Minibinder design against a Bacillaceae DUF4825 domain-containing protein

The starting design is an 89-residue minibinder that lies against its target, a DUF4825 domain-containing protein from Bacillaceae, using helices 1 and 4. All structures and binding outcomes here are computer predictions, with nothing measured.

Target sequence: MNKQFIFPILLFVFLLSACTSEDELSGQTFDVAYIPGPVSQEDFDNPNRYDSIMTLEFLDGKVITNSIDYKKGTYELIDDELIVHFESDNEYLKIEFKVNESDKDFSKYSATIHNAEYEITDTEQISRFKNLTNRLIKDMPIEFLREESL

Starting binder: PSEEEIFQRLKNRLLIHVKFLKKQDPKEADLLEEAIKELEAAKSAEELKEVVEKYKKKLKERGADWAYGMLHQIGLREFAIYKRALAKA

The two are predicted to dock like this:
Amino acid sequence: MNKQFIFPILLFVFLLSACTSEDELSGQTFDVAYIPGPVSQEDFDNPNRYDSIMTLEFLDGKVITNSIDYKKGTYELIDDELIVHFESDNEYLKIEFKVNESDKDFSKYSATIHNAEYEITDTEQISRFKNLTNRLIKDMPIEFLREESL
Amino acid sequence: PSEEEIFQRLKNRLLIHVKFLKKQDPKEADLLEEAIKELEAAKSAEELKEVVEKYKKKLKERGADWAYGMLHQIGLREFAIYKRALAKA
């Protein structure tokens, strides 16, 4: 009598734990942003000036970016590594972010670009990913700035 | 997070930014390597700030305006982030 009642409870608890860890990014949109070089005296003392490389909108293992004609990609967050992958018939781009901070403060997703892998099959076709790829510099520190009400 | 954790985040973030600045500015790389070593040795946020201001001055004296401006921006942002994190702790 007692043993059969225990199995369903343990399985249920396990499933709940798995669900909560995978949804941290889902439902959120971020600018991937960096500190631009100084361009004017007006900007010199502004601690909030950032330039955007791309946007990333995360939903349940899928990611959308405005930087590649709104192509859908996939993402995976394992420990402190966020991997984002975009693919078309002619090109692919894989971006690997090393997350530096993971709490809920203002810089929860401060990261560096650990790696960016780009390939193109037919170089005579117009590249959709190449201009973005050229801005993804290895070891570059970036911020994931949440889309927020102002 | 504890005050010690917030300090270690500040130190790590400063090191990441200055190491990248060194990579982007080969002309000032030797001076920026000295800054990295002093940042690594720092034991407080005040010591980190002293290092940043010291090397801003050295870059300015050398006429390295781009690296000076980048280091100023790095310090300005990272210490603002640090102060906000302390206020919430």

On helix 1, the binder's Ile16, His17 and Phe20 gather around target Pro141, while Arg13 forms salt bridges to target Glu101 and Glu143. Helix 4 follows the target's stretch from Ile35 to Tyr50, with the binder's Tyr68 and His72 against target Phe44. Each step mutates the binder and is compared with the baseline, the best design up to that point.

1. Mutating phenylalanine 20 to leucine, in helix 1, gives a design predicted to bind far worse. The ring spans target Ile137, Asp139, Met140 and Pro141, whereas leucine reaches only Pro141. The binder's Lys23 also loses its hydrogen bond to the backbone of target Lys138. This patch seems to need a broader side chain, and Phe20 stays.

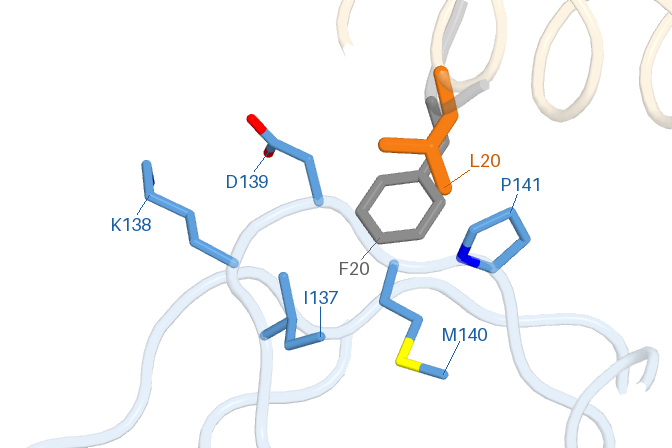
Phenylalanine 20 to leucine beside target Ile137 to Pro141, with the old side chain in gray, the new one in orange and target residues in blue. Dashes in these pictures mark polar contacts in a single prediction; the text goes by what most predictions agree on, which may be fewer bonds.

2. Arginine 77 to methionine, in helix 4, is predicted to improve binding and becomes the baseline. Methionine keeps the contacts with target Ile35, Pro47, Arg49 and Tyr50 but gives up hydrogen bonds to the loop's backbone. Removing a positive charge from beside target Arg49 may outweigh that loss.

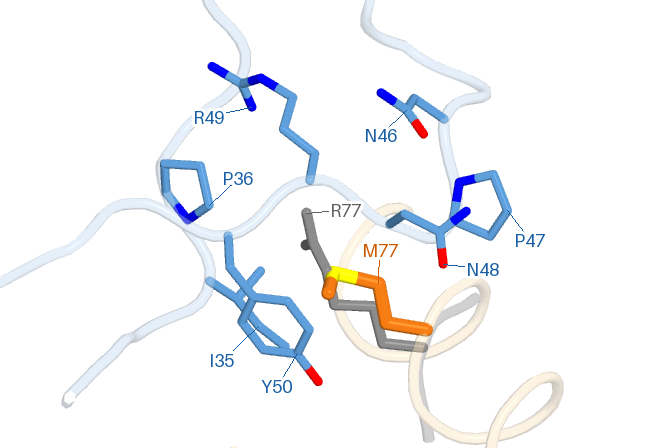
Arginine 77 to methionine, with target Ile35, Pro47, Arg49 and Tyr50.

3. Changing glutamate 78 to arginine, in helix 4, yields what is expected to be a stronger binder. The glutamate sits near the like charge of target Glu143. Arginine instead forms salt bridges with Glu101 and Glu143 and a hydrogen bond with Ser110, so repulsion plausibly becomes attraction. The binder's Arg13 picks up bonds to target Asn100 and Ala111. Arg78 joins Met77 in the baseline.

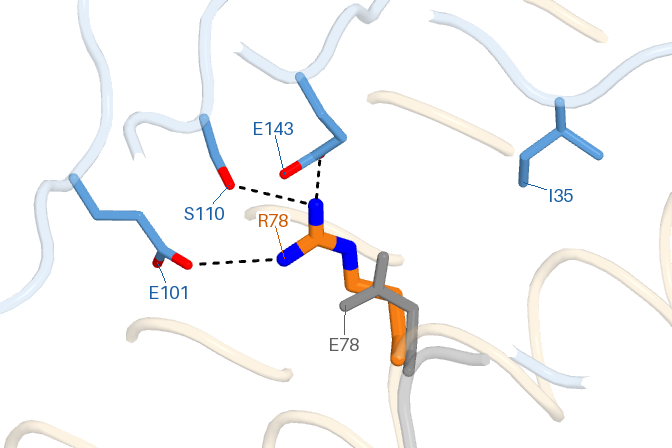
Glutamate 78 to arginine, with target Glu101, Ser110 and Glu143.

4. With arginine 13 to glutamine, in helix 1, predicted binding is about the same. Arginine bridges to target Glu143 and hydrogen bonds to Asn100 and the backbone of Ala111 and Ile142, while glutamine only grazes this area. Those bonds appear dispensable, perhaps because the binder's Arg78 already serves the acidic patch. The baseline is unchanged.

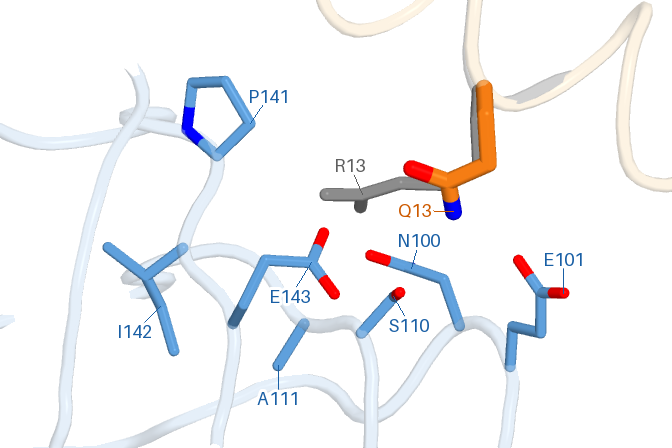
Arginine 13 to glutamine, with target Asn100, Ala111, Ile142 and Glu143.

5. Arginine 13 to histidine, histidine 17 to asparagine, glutamate 78's replacement arginine to phenylalanine, and isoleucine 81 to asparagine are together predicted to bind far worse, and are dropped. No reliable placement emerges, so the new contacts are unknown. Losing both arginines that face target Glu143 is a plausible cause, but no single mutation can be blamed.

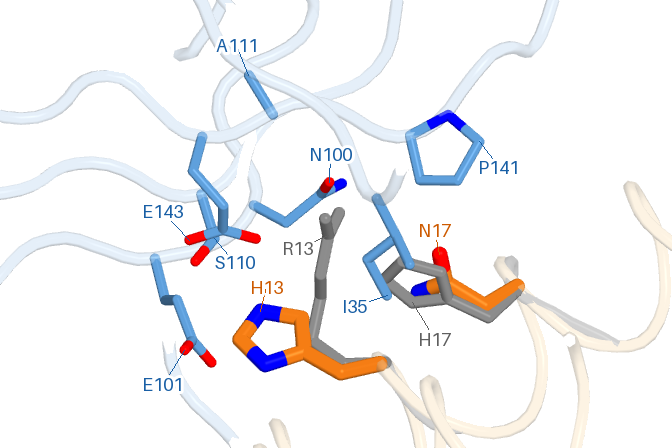
Arginine 13 to histidine and histidine 17 to asparagine, laid onto the earlier design's pose near target Glu101, Pro141 and Glu143.

6. Tryptophan 66 to alanine, in helix 4, leaves predicted binding much as it is. The ring rests against target Pro38, while alanine makes no lasting contact. That loop contact seems to contribute little, and the baseline keeps Trp66.

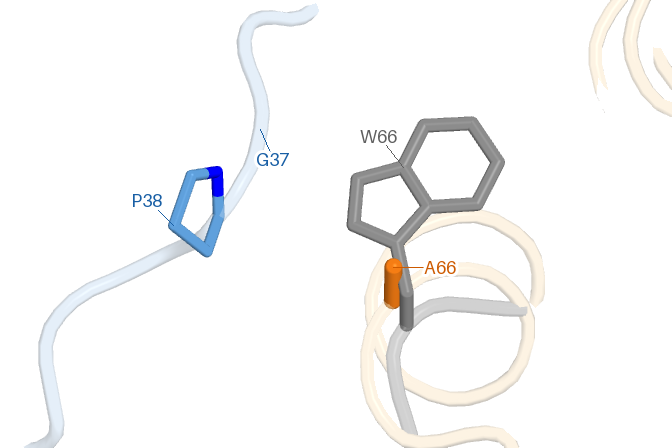
Tryptophan 66 to alanine, with target Gly37 and Pro38.

7. Histidine 17 to glutamate, in helix 1, is predicted to impair binding. Both side chains touch target Pro141, but glutamate brings a negative charge close to Glu143, and the binder's Arg78 loses its salt bridge to target Glu101. Repulsion at the acidic patch is the likely cost. His17 remains.

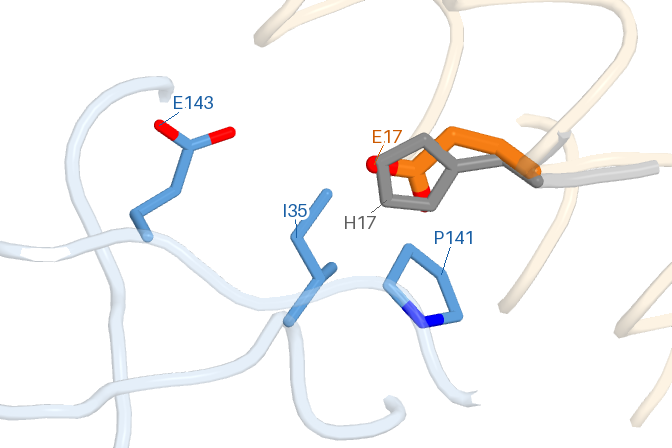
Histidine 17 to glutamate, with target Pro141 and Glu143.

8. Replacing glycine 69 with tyrosine, in helix 4, makes no clear difference to predicted binding. Glycine hardly reaches the target, whereas tyrosine lies against Gly37, Pro38, Val39 and Phe44. The binder's Met70 loses its own contact with Pro38, which may offset the gain. The mutation is not kept.

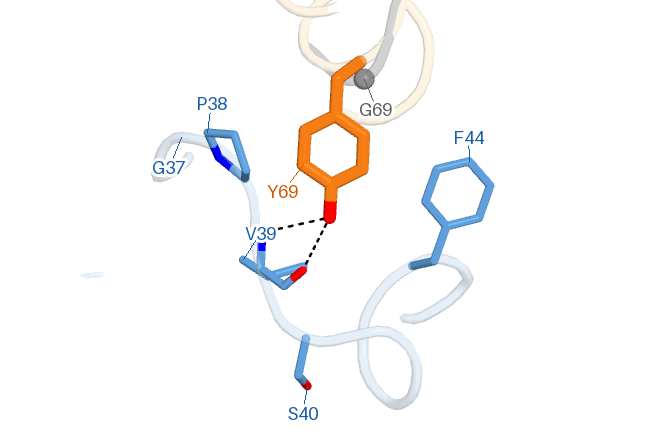
Glycine 69 to tyrosine, with target Gly37, Pro38, Val39 and Phe44.

9. The variant with arginine 84 to tryptophan, late in helix 4, is expected to be a weaker binder. It removes a like charge near target Lys108 and sets a ring against Phe106. Both changes look favorable, so the contacts do not explain the result. Arg84 stays.

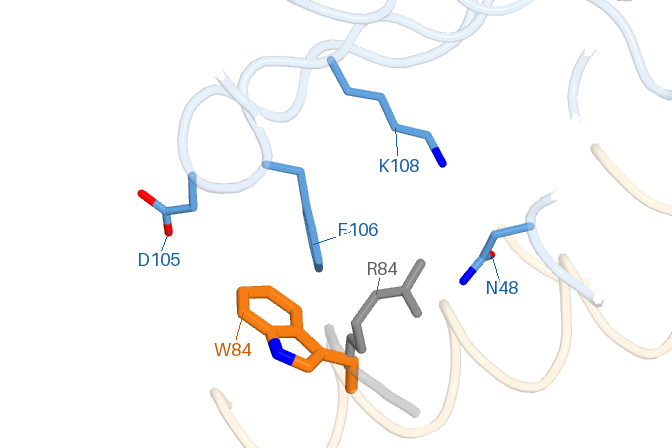
Arginine 84 to tryptophan, with target Phe106 and Lys108.

10. Arginine 78 to histidine is predicted to bind worse. Shorter and mostly uncharged, histidine only brushes target Ile35 and loses the links to Glu101, Glu143 and Ser110. The binder's Arg13 regains a salt bridge to Glu101, apparently without making up the difference. The baseline retains Arg78, whose reach and charge both seem useful.

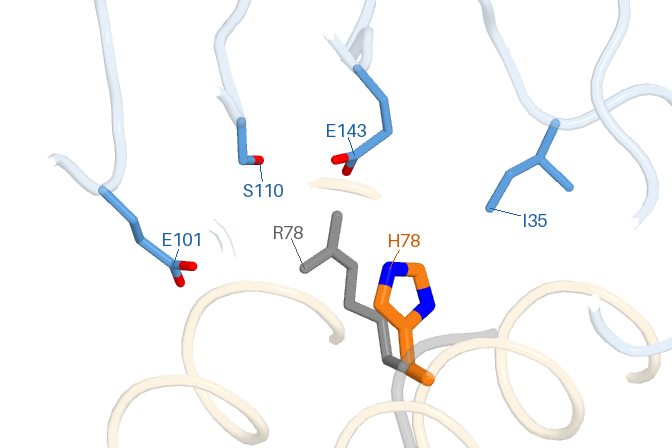
Arginine 78 to histidine, with target Ile35, Glu101, Ser110 and Glu143.

11. Combining arginine 13 to glutamine, phenylalanine 20 to glutamine, leucine 76 to phenylalanine and methionine 77 to glutamate is predicted to impair binding severely, and the set is discarded. The variant has no dependable docked position. Gln13 alone is tolerated in step 4, so suspicion falls on the others, which alter nonpolar contacts with target Pro141, Pro47 and Ile35. Their effects cannot be separated.

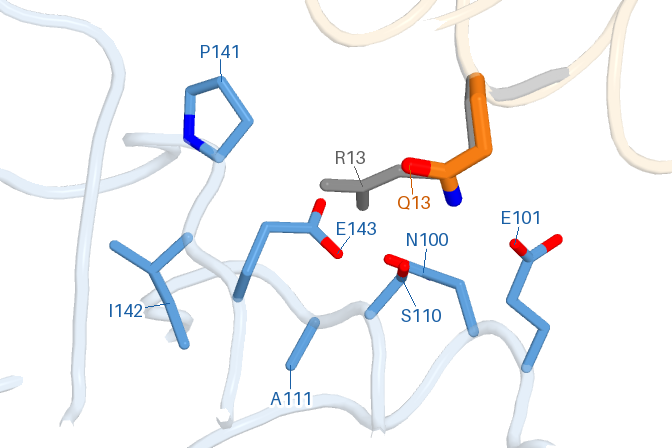
Arginine 13 to glutamine, laid onto the earlier design's pose near target Asn100, Ser110 and Glu143.

12. Combining arginine 13 to glutamine, glutamine 73 to arginine, methionine 77 to arginine and alanine 89 to serine is predicted to improve binding, and all four enter the baseline. In helix 4, Gln73 touches target Ile35 and bonds to the backbone of Phe44. Arg73 stretches across Ile35, Pro36, Val39 and Phe44 and bonds to the backbone of Pro36. The restored Arg77 now pairs with target Glu143 and hydrogen bonds to Asn48, near Lys108 but clear of its former clash of charge with Arg49. Gln13 makes only faint contact, and Ser89 none that persists. Positions 73 and 77 are the likeliest sources of the gain, though neither is isolated.

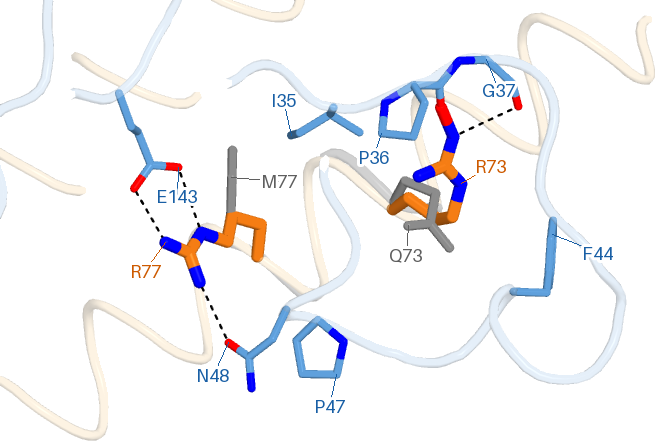
Glutamine 73 to arginine and methionine 77 to arginine, with target Ile35, Pro36, Phe44, Asn48 and Glu143.

13. Phenylalanine 20 to threonine gives what is expected to be a weaker binder. Threonine touches target Pro141 and adds a hydrogen bond to the backbone of Asp139, but no longer covers Ile137 or Met140. As with leucine, the binder's Lys23 loses its bond to target Lys138. A polar bond seems a poor trade for the ring, which stays.

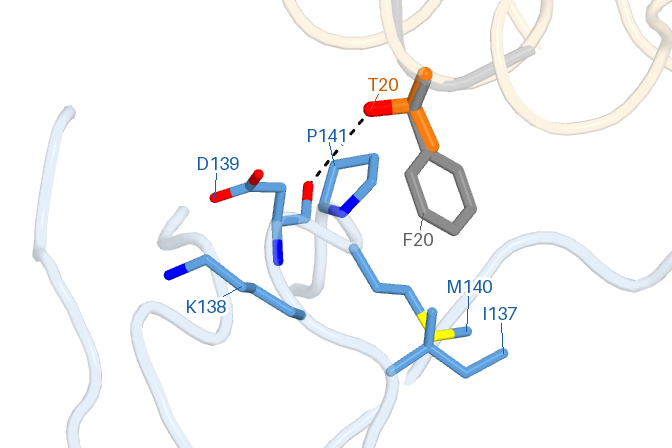
Phenylalanine 20 to threonine, with target Ile137, Asp139, Met140 and Pro141.

14. With arginine 73 to leucine, the design is predicted to bind far worse. It cannot be placed reliably on the target. Leucine is shorter and has no side-chain hydrogen bond donor, so it probably cannot both span target Ile35 to Phe44 and hold the backbone of Pro36. Arg73 is retained.

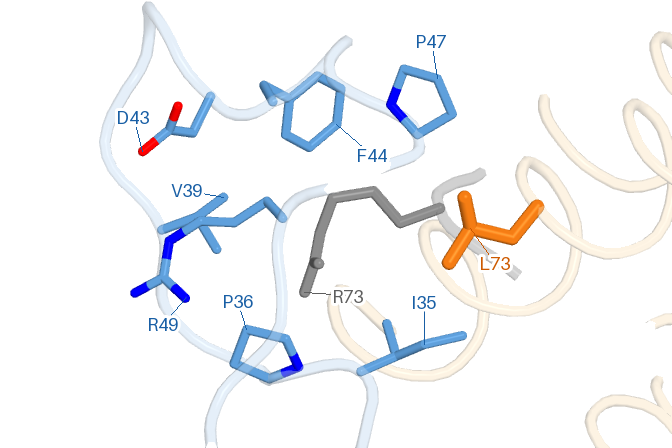
Arginine 73 to leucine, laid onto the earlier design's pose near target Ile35, Pro36, Val39 and Phe44.

15. Aspartate 65 to serine, arginine 84 to lysine, alanine 85 to asparagine and serine 89 to alanine together leave predicted binding about level. Positions 65 and 89 have no stable contact either way, and 85 only skims the target. Lys84 remains near target Lys108 but, like the binder's Lys88, loses touch with Phe106. These positions appear peripheral, and none of the mutations is kept.

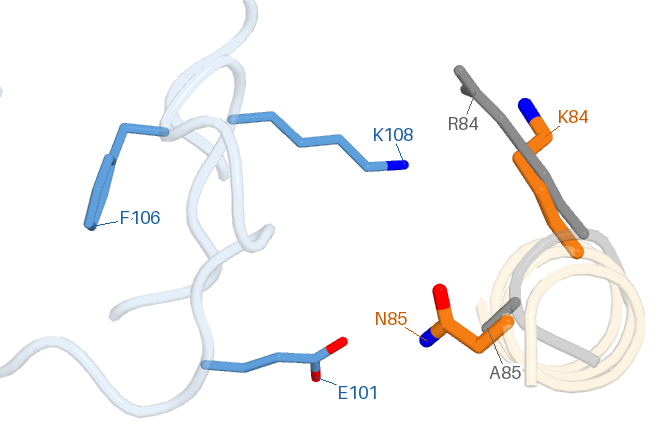
Arginine 84 to lysine and alanine 85 to asparagine, with target Glu101, Phe106 and Lys108.

16. Leucine 76 to lysine, in helix 4, is predicted to bind about as well as the baseline. Both residues lie against target Asp45 and Pro47, suggesting that lysine's hydrocarbon stem can stand in for leucine. Its charge finds no salt bridge, and Leu76 stays.

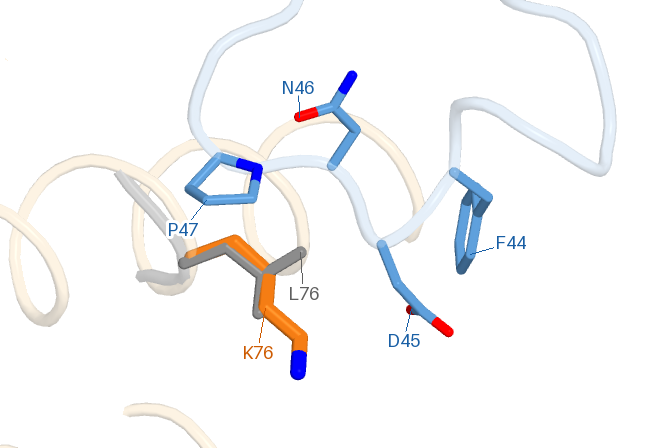
Leucine 76 to lysine, with target Asp45 and Pro47.

17. Changing arginine 84 to isoleucine has little effect on predicted binding and is not adopted. Isoleucine loses both the contact with target Phe106 and the like charge near Lys108. These effects may cancel, or both may be small.

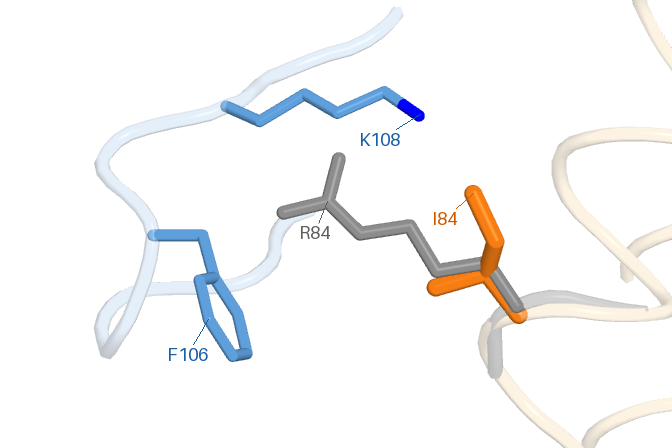
Arginine 84 to isoleucine, with target Phe106 and Lys108.

The best design is the one from step 12, which differs from the start at Gln13, Arg73, Arg78 and Ser89. It is predicted to bind far better than the starting design, with a confidently modelled interface.

Final binder: PSEEEIFQRLKNQLLIHVKFLKKQDPKEADLLEEAIKELEAAKSAEELKEVVEKYKKKLKERGADWAYGMLHRIGLRRFAIYKRALAKS

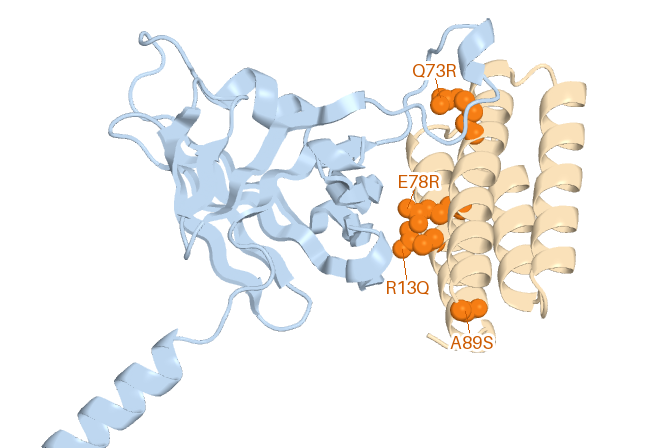
The final complex, with the target in pale blue, the binder in pale orange and side chains that differ from the start as orange spheres.

The predictions favor a binder that engages three areas of this target. The patch from Ile137 to Pro141 suits a broad aromatic ring at binder position 20, where leucine and threonine fall short. The acidic pair Glu101 and Glu143 suits a long, positive side chain at 78, and glutamate at 17 or 78 is best avoided. The surface formed by Ile35, Pro36, Val39 and Phe44 suits arginine at 73, which offers both reach and a backbone hydrogen bond that leucine cannot supply.

Position 77 depends on its setting: methionine is favored when arginine would sit beside target Arg49, while the best design has an arginine there that reaches Glu143. Binder positions 13, 66, 69, 76 and 84 tolerate some change, although tryptophan at 84 is disfavored, and extra aromatic contact at 69 or 84 brings no predicted gain.